Engineer: The target is an acyltransferase from Bacteroidales.

Target sequence: MMIKVDSSCVINIGNNVIITNGRDYNPLSPNSRGSIFMSPNSQLYIGDLTGMSSPHIWVKNKILIGKNVNIGADCIILDNDCHSLDFKLRRRREIENNGFTPDYNSSFSSPITIEDDVLIGTRSIILKGVTIGSRSVIGAGSVVTRSIPADCIAGGNPCKVIRKINEQS

Starting minibinder sequence: SKKKAIKDFLKNLKALFPFATIPEDKVKYEHKPKENIKILEVKITNKNGQKQIGKLIIKDDGVFIIITKQ

Structure prediction before any mutation:
Amino acid sequence: MMIKVDSSCVINIGNNVIITNGRDYNPLSPNSRGSIFMSPNSQLYIGDLTGMSSPHIWVKNKILIGKNVNIGADCIILDNDCHSLDFKLRRRREIENNGFTPDYNSSFSSPITIEDDVLIGTRSIILKGVTIGSRSVIGAGSVVTRSIPADCIAGGNPCKVIRKINEQS
Amino acid sequence: SKKKAIKDFLKNLKALFPFATIPEDKVKYEHKPKENIKILEVKITNKNGQKQIGKLIIKDDGVFIIITKQ
Repeated sequence: MMIKVDSSCVINIGNNVIITNGRDYNPLSPNSRGSIFMSPNSQLYIGDLTGMSSPHIWVKNKILIGKNVNIGADCIILDNDCHSLDFKLRRRREIENNGFTPDYNSSFSSPITIEDDVLIGTRSIILKGVTIGSRSVIGAGSVVTRSIPADCIAGGNPCKVIRKINEQS
Repeated sequence: SKKKAIKDFLKNLKALFPFATIPEDKVKYEHKPKENIKILEVKITNKNGQKQIGKLIIKDDGVFIIITKQ
């Protein structure tokens, strides 16, 4: 697993957190090497009892992952565009004072929040500014571009609410 | 090697806990060669005084990072 965290970052990992990496631990992600990359002054919080397999986490702003979250193999959690939407800025190769290009520095970012007890299916992508509400289930292979309410089953690209999770008893 | 495994473990653990106290000379190391398992463990004291254990299990070409309460 590649881990790159700037010294200016805040990272807080709760108790009983398990992060797996590599092909022998999850048959659904046999060749994926997970990564955690944190830009200067970015923040990552992972709550108690949360587990993830071969995650790909890139933080430019803030990612908050709650308690008892299950993140399936090979998910991407990305709170930024990585690149500018302006092609002229994408052409600029000079390194600014913070060690990054104008392309990266000007890329938009917005916090991601994954609330408690969420289940995220394998190979899903969670994009900037998204809140996934508590106890919701995201189907495998989803691209989550907008926030999902609590207590929902959602899926697809773009990810949409399929139905509410009804209490059964 | 044991020395390289401990060095890599501490590098990753320091990246995850940049302000924690990690007693680098107290890393526990266990190698089970028949099972192809290496287990590394060390106590972590966060800047807020929170006491955790950082654990790394290496099996074959896979890795587990486990954080627990002391």

Analyst: Every structure and every effect on binding here is a computational prediction, and none is a measurement.

Engineer: What does V63->E do in the binder's fourth strand?

Analyst: It gives a large predicted gain. Valine pairs with target N21 through a backbone hydrogen bond. Glutamate keeps that bond, adds further hydrogen bonding and packing with N21, and forms a salt bridge with target R33. An acidic side chain appears to suit this polar, positively charged spot. The variant becomes the parent sequence.

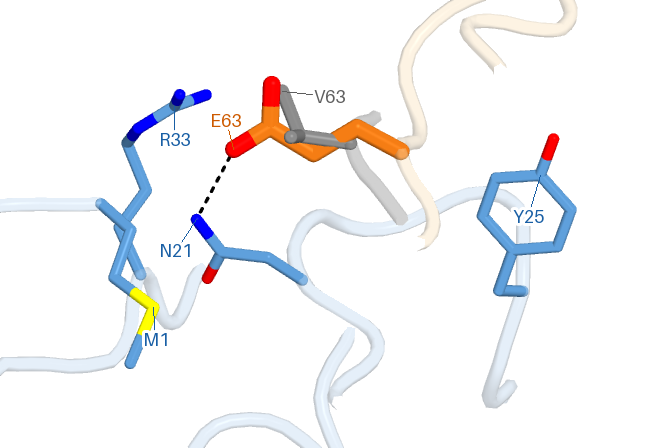
V63->E is shown with the old side chain in gray, the new one in orange, and target M1, N21, Y25 and R33 in blue. Dashes in these pictures mark polar contacts in a single prediction; the text follows the consensus of the predictions, so the two can differ.

Engineer: How about F17->L, in a binder loop?

Analyst: Predicted binding is sharply reduced. Phenylalanine rests against target I13, whereas the leucine variant cannot be placed reliably on the target. Leucine is also hydrophobic, so the ring's size or flat shape may be what matters. F17 stays.

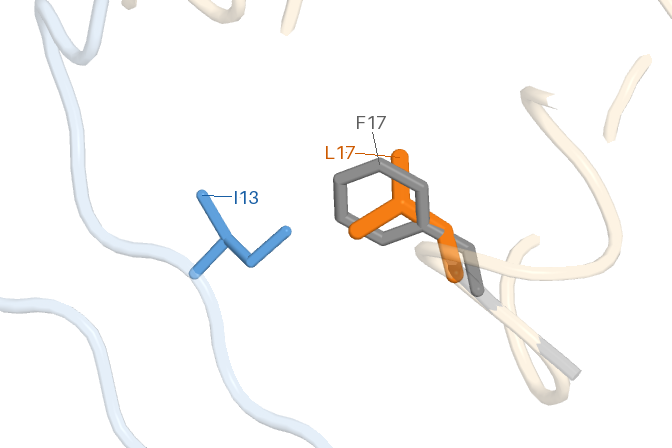
F17->L is shown with target I13.

Engineer: And K69->I, near the end of the fourth strand?

Analyst: That is a large predicted loss. Lysine lies against target N15 and hydrogen bonds to it through the backbone. Isoleucine gives up that bond, contacts target G14 and N15, and pairs with the backbone of N16. Farther away, binder D61 loses its salt bridge to target R33, suggesting a shift in how the binder sits. K69 is kept.

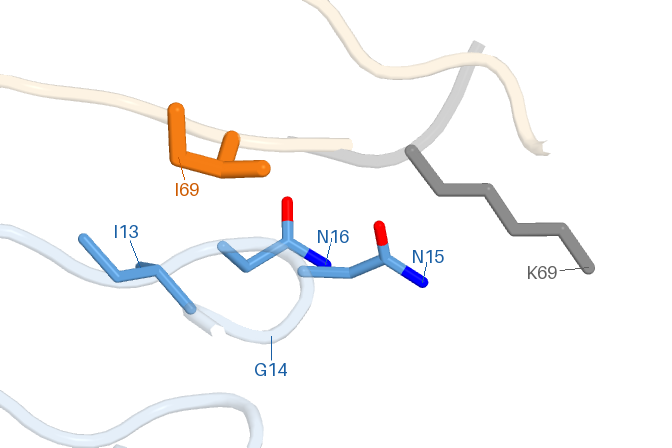
K69->I is shown with target I13, G14, N15 and N16, with the old binder laid onto the new pose.

Engineer: What happens with D60->G, in the loop before that strand?

Analyst: Predicted affinity is higher. The aspartate sits against target D24, bringing negative charges together, while glycine only grazes that residue. Relief of repulsion is the likely reason, though glycine may also ease the turn. G60 joins the parent sequence.

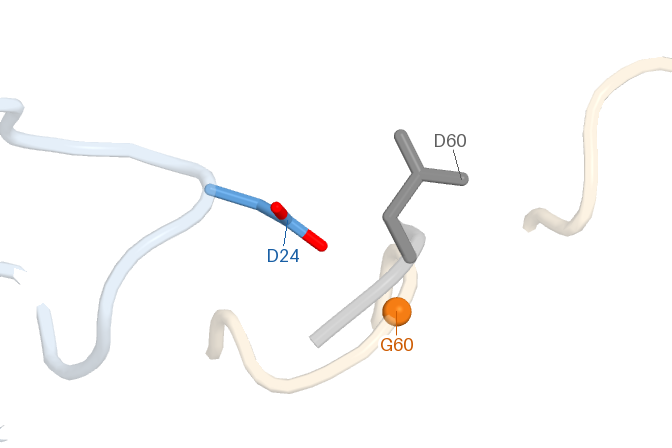
D60->G is shown beside target D24.

Engineer: What about I66->T in the fourth strand?

Analyst: It is predicted to be strongly deleterious. Isoleucine makes a hydrophobic contact with target I18, and with threonine no dependable binding arrangement emerges. Threonine is similarly branched but smaller and polar, which probably makes it a poor partner for I18. The parent sequence keeps I66.

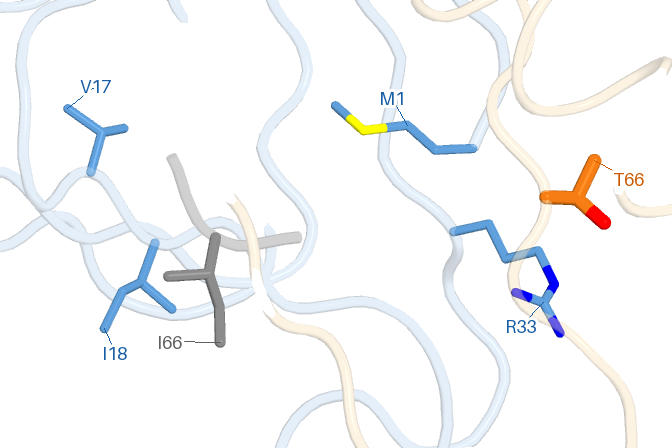
I66->T is shown with target M1, V17, I18 and R33, with the variant laid onto the earlier design's pose.

Engineer: How does Q52->Y fare in the third strand?

Analyst: Predicted affinity is much lower. Glutamine hydrogen bonds to target N15 and to the backbone of target I13 and G14, while tyrosine merely brushes I13 and G14. Binder F17 also loses its contact with I13, and a new hydrogen bond from binder T68 to target N16 does not compensate. The bulky ring seems unable to replace an amide that both donates and accepts hydrogen bonds, so Q52 remains.

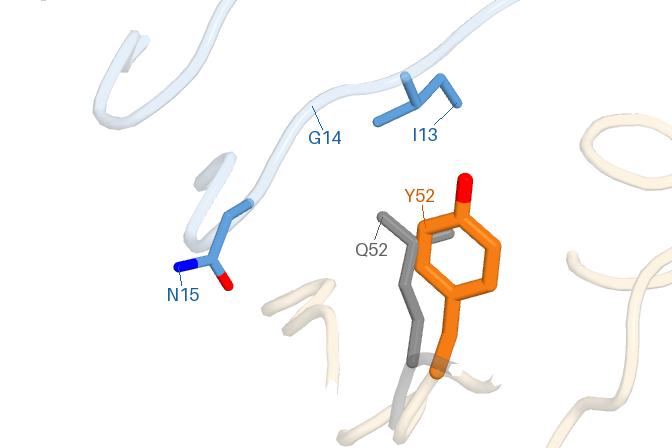
Q52->Y is shown with target I13, G14 and N15.

Engineer: What is the effect of I67->Q in the fourth strand?

Analyst: A large predicted loss. Isoleucine leans on target I13 while its backbone pairs with target N16 and V17. The glutamine variant's placement is too uncertain to read contacts from, but a polar amide plausibly fits badly against I13. I67 is retained.

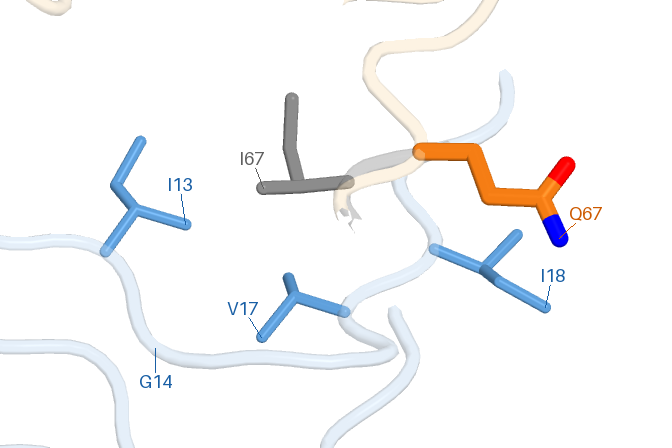
I67->Q is shown with target I13, G14, V17 and I18.

Engineer: And K59->L in the third strand?

Analyst: Predicted binding is reduced. In this parent sequence, lysine has only glancing contact with target D24 and Y25, and leucine just skims D24. So small a contact change explains little, although losing a positive charge near the acidic D24 could matter. Lysine stays.

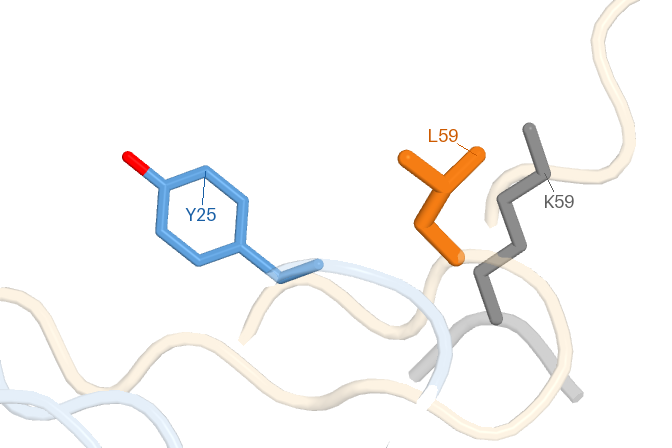
K59->L is shown beside target Y25.

Engineer: Back in the binder's loop, what does F17->I do?

Analyst: It is predicted to be highly deleterious. Phenylalanine's contact with target I13 disappears, and isoleucine finds no lasting partner. Binder Q52 also loses its hydrogen bond to the backbone of target G14. Together with the leucine result, this suggests that smaller aliphatic side chains cannot fill the ring's place. F17 is kept.

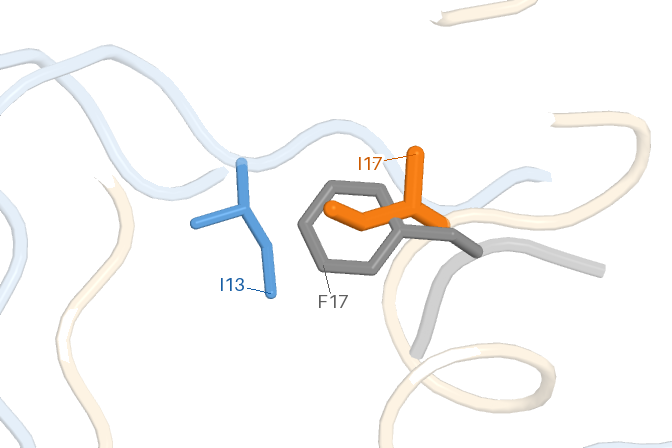
F17->I is shown with target I13.

Engineer: What about its neighbor, with P18->Y?

Analyst: Predicted affinity is far lower. Proline nestles against target I11, and the tyrosine variant yields no trustworthy model of the complex. Proline may hold the loop in shape, or tyrosine may simply be too large here. P18 remains.

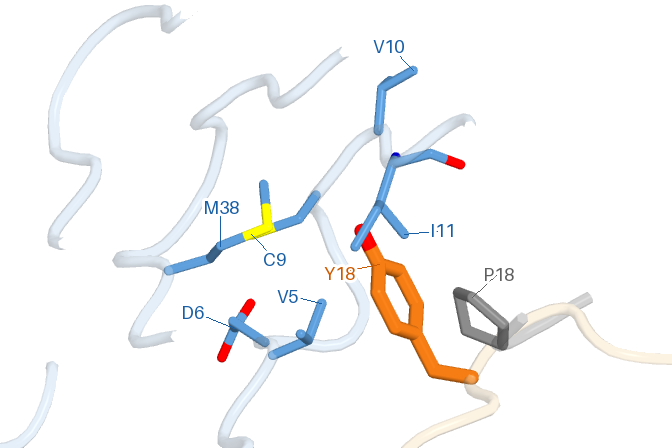
P18->Y is shown with target V5, C9, I11 and nearby residues, with the variant laid onto the earlier design's pose.

Engineer: How does I67->L compare with the parent sequence?

Analyst: Predicted binding is greatly reduced. Where isoleucine meets target I13 and pairs with target N16 and V17, leucine leaves the binder's placement unresolved. Since leucine and glutamine both fare badly, polarity alone cannot be the explanation. Isoleucine branches close to the backbone, which probably suits both the strand and the fit against I13, and it stays.

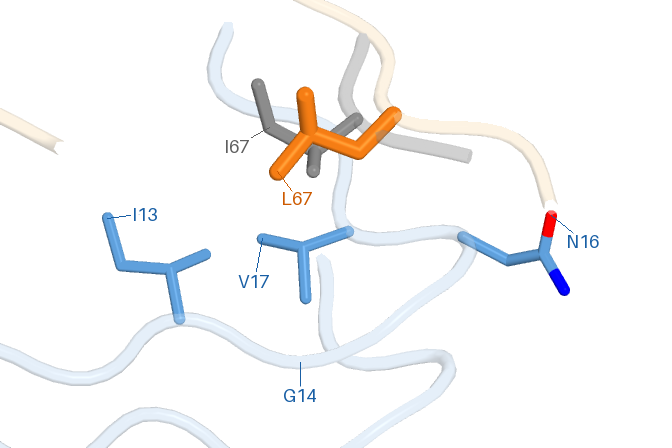
I67->L is shown with target I13, G14, N16 and V17.

Engineer: And I65->L, in the same strand?

Analyst: That substitution is predicted to be beneficial. Both residues make the same backbone pairing with target I19, so the contacts do not explain the difference. The same exchange can evidently have opposite predicted effects at nearby positions in one strand. L65 is carried forward.

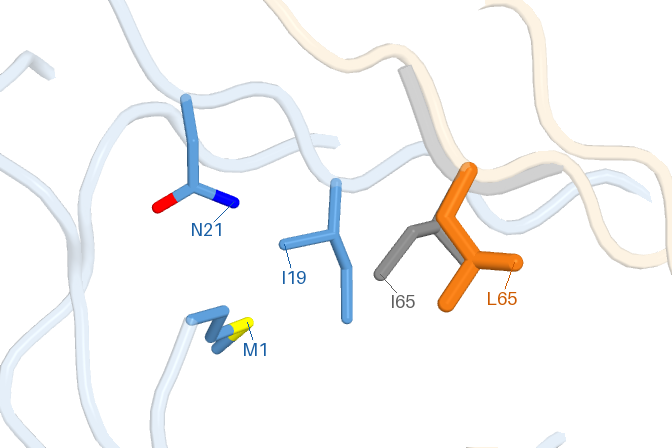
I65->L is shown with target M1, I19 and N21.

Engineer: What does K59->R do in the third strand?

Analyst: Predicted binding is essentially unchanged. Lysine now lies against target Y25, and arginine reaches both Y25 and target D24. Binder D61 also gains a hydrogen bond to the backbone of target R23, to no evident advantage. Set beside the leucine result, this fits a preference for positive charge that either residue can meet. The parent sequence keeps K59.

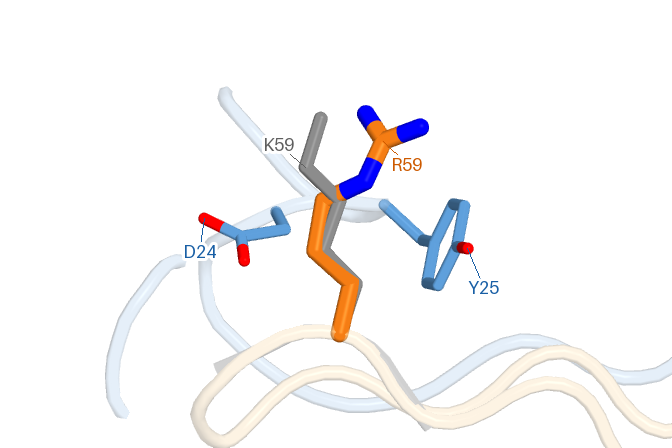
K59->R is shown with target D24 and Y25.

Engineer: What about T68->Y in the fourth strand?

Analyst: It is predicted to be neutral. Threonine and tyrosine each make only faint contact with target N15 and N16, although binder K59 picks up a contact with target D24. The larger ring apparently finds little to engage, and T68 stays.

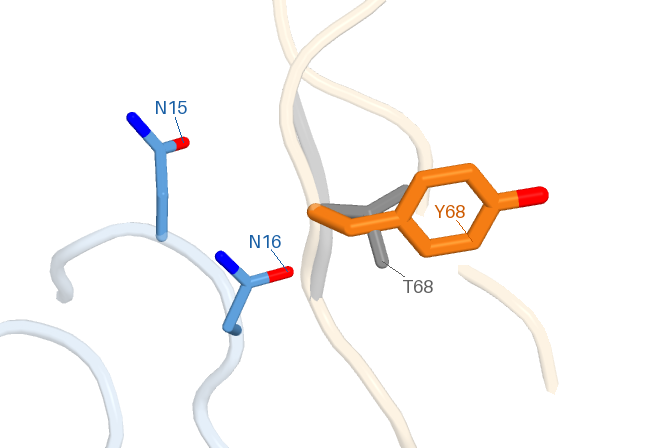
T68->Y is shown with target N15 and N16.

Engineer: How does F64->K fare, earlier in that strand?

Analyst: It brings a predicted gain. Phenylalanine contacts target T20 and Y25. Lysine keeps both and also reaches target I18, while binder K59 gains contact with target D24. Lysine's long, flexible hydrocarbon stem may spread across this surface while leaving its charged tip in water. K64 enters the parent sequence.

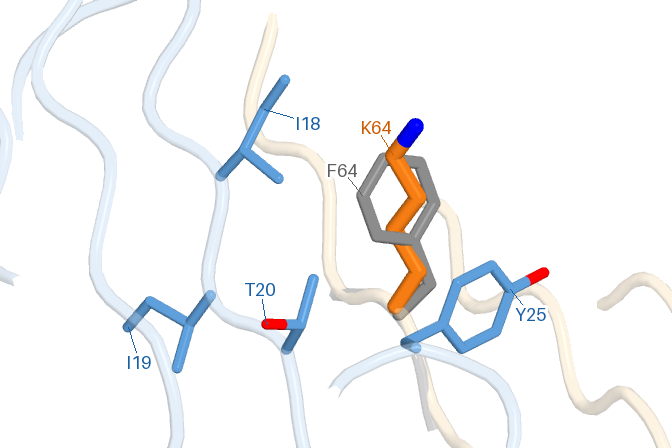
F64->K is shown with target I18, I19, T20 and Y25.

Engineer: And K69->L at the strand's far end?

Analyst: Predicted affinity is lower. Leucine still touches target N15 but lacks the hydrogen bond that lysine's backbone makes to it. Isoleucine loses that bond too, so lysine may help position the end of the strand beside this polar loop. K69 is retained.

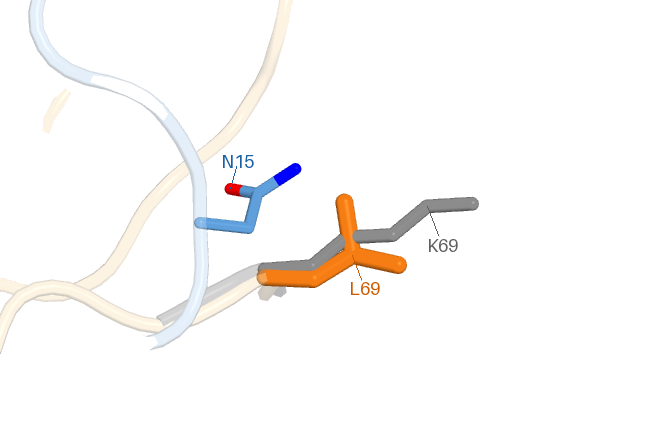
K69->L is shown beside target N15.

Engineer: What happens with K32->L in the binder's first strand?

Analyst: Predicted binding stays about the same. Neither residue has any persistent contact with the target, as expected for a position away from the interface. The substitution is not carried forward.

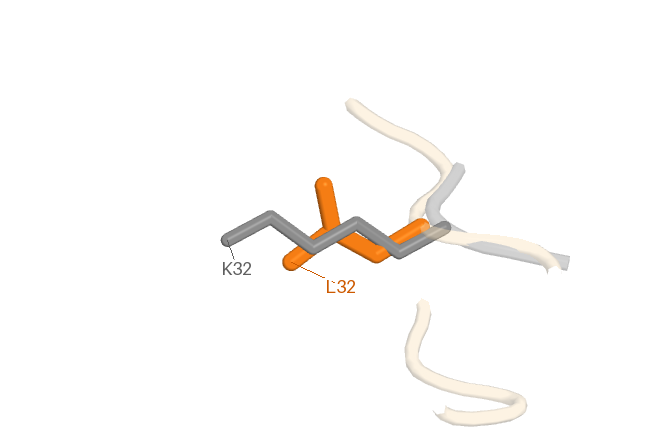
K32->L is shown with no target residue close enough to be drawn.

Engineer: What does L65->N do in the fourth strand?

Analyst: The result is a predicted loss. Backbone pairing with target I19 persists, so the contacts offer no explanation. Asparagine is polar and generally less suited to strands, which may contribute, though strand preference would not account for leucine outranking isoleucine. L65 stays.

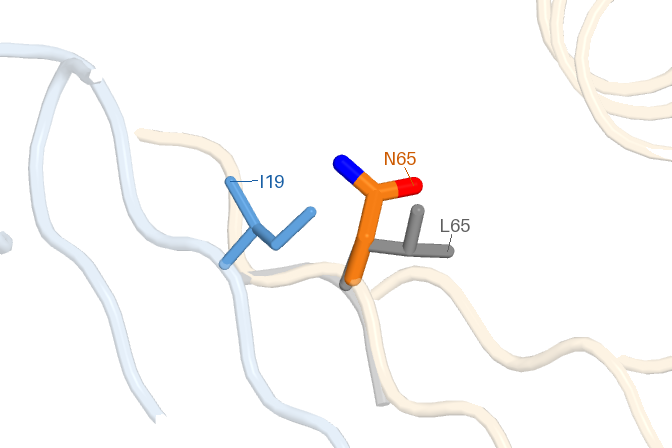
L65->N is shown beside target I19.

Engineer: Which variant ranks highest overall?

Analyst: The one combining V63->E, D60->G, I65->L and F64->K. Its predicted binding is greatly improved over the start, and its interface is modelled with confidence.

Its sequence is: SKKKAIKDFLKNLKALFPFATIPEDKVKYEHKPKENIKILEVKITNKNGQKQIGKLIIKGDGEKLIITKQ

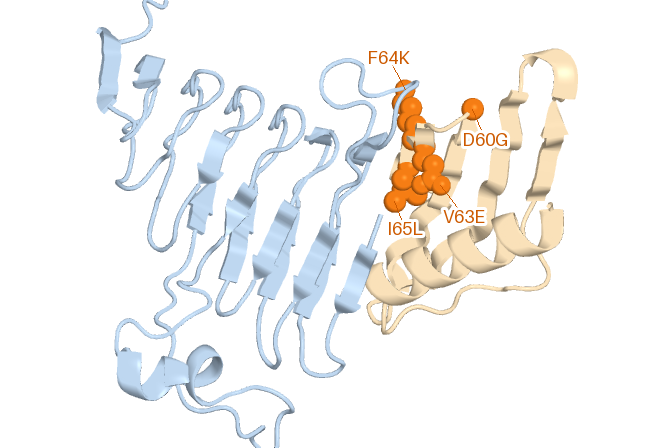
The whole final complex is shown with the target in pale blue, the binder in pale orange, and the side chains that differ from the start as orange spheres.

Engineer: What does this target want from a binder?

Analyst: The predictions favor a binder strand that pairs with the target's backbone, with positions 63, 65 and 67 meeting target N21, I19, V17 and N16. Along it, they prefer glutamate at 63 for target R33, lysine at 64 across target I18, T20 and Y25, and leucine at 65. Isoleucine is favored at 66 and 67, against target I18 and I13 respectively.

Beside that strand, binder F17 and P18 cover target I13 and I11. Binder N12, A15 and L16 meet target I3 from the helix, though no variant tests them. At the polar edges, the predictions favor binder Q52 and K69 by target N15, and a basic residue at 59 with glycine at 60 near target D24.

They disfavor a negative charge at binder position 60, a small polar residue at 65 or 66, tyrosine at 18 or 52, and leucine at 59. Aliphatic replacements at 17 and 69 also lower predicted affinity, as does glutamine or even leucine at 67, so side-chain shape appears to count alongside hydrophobicity and charge.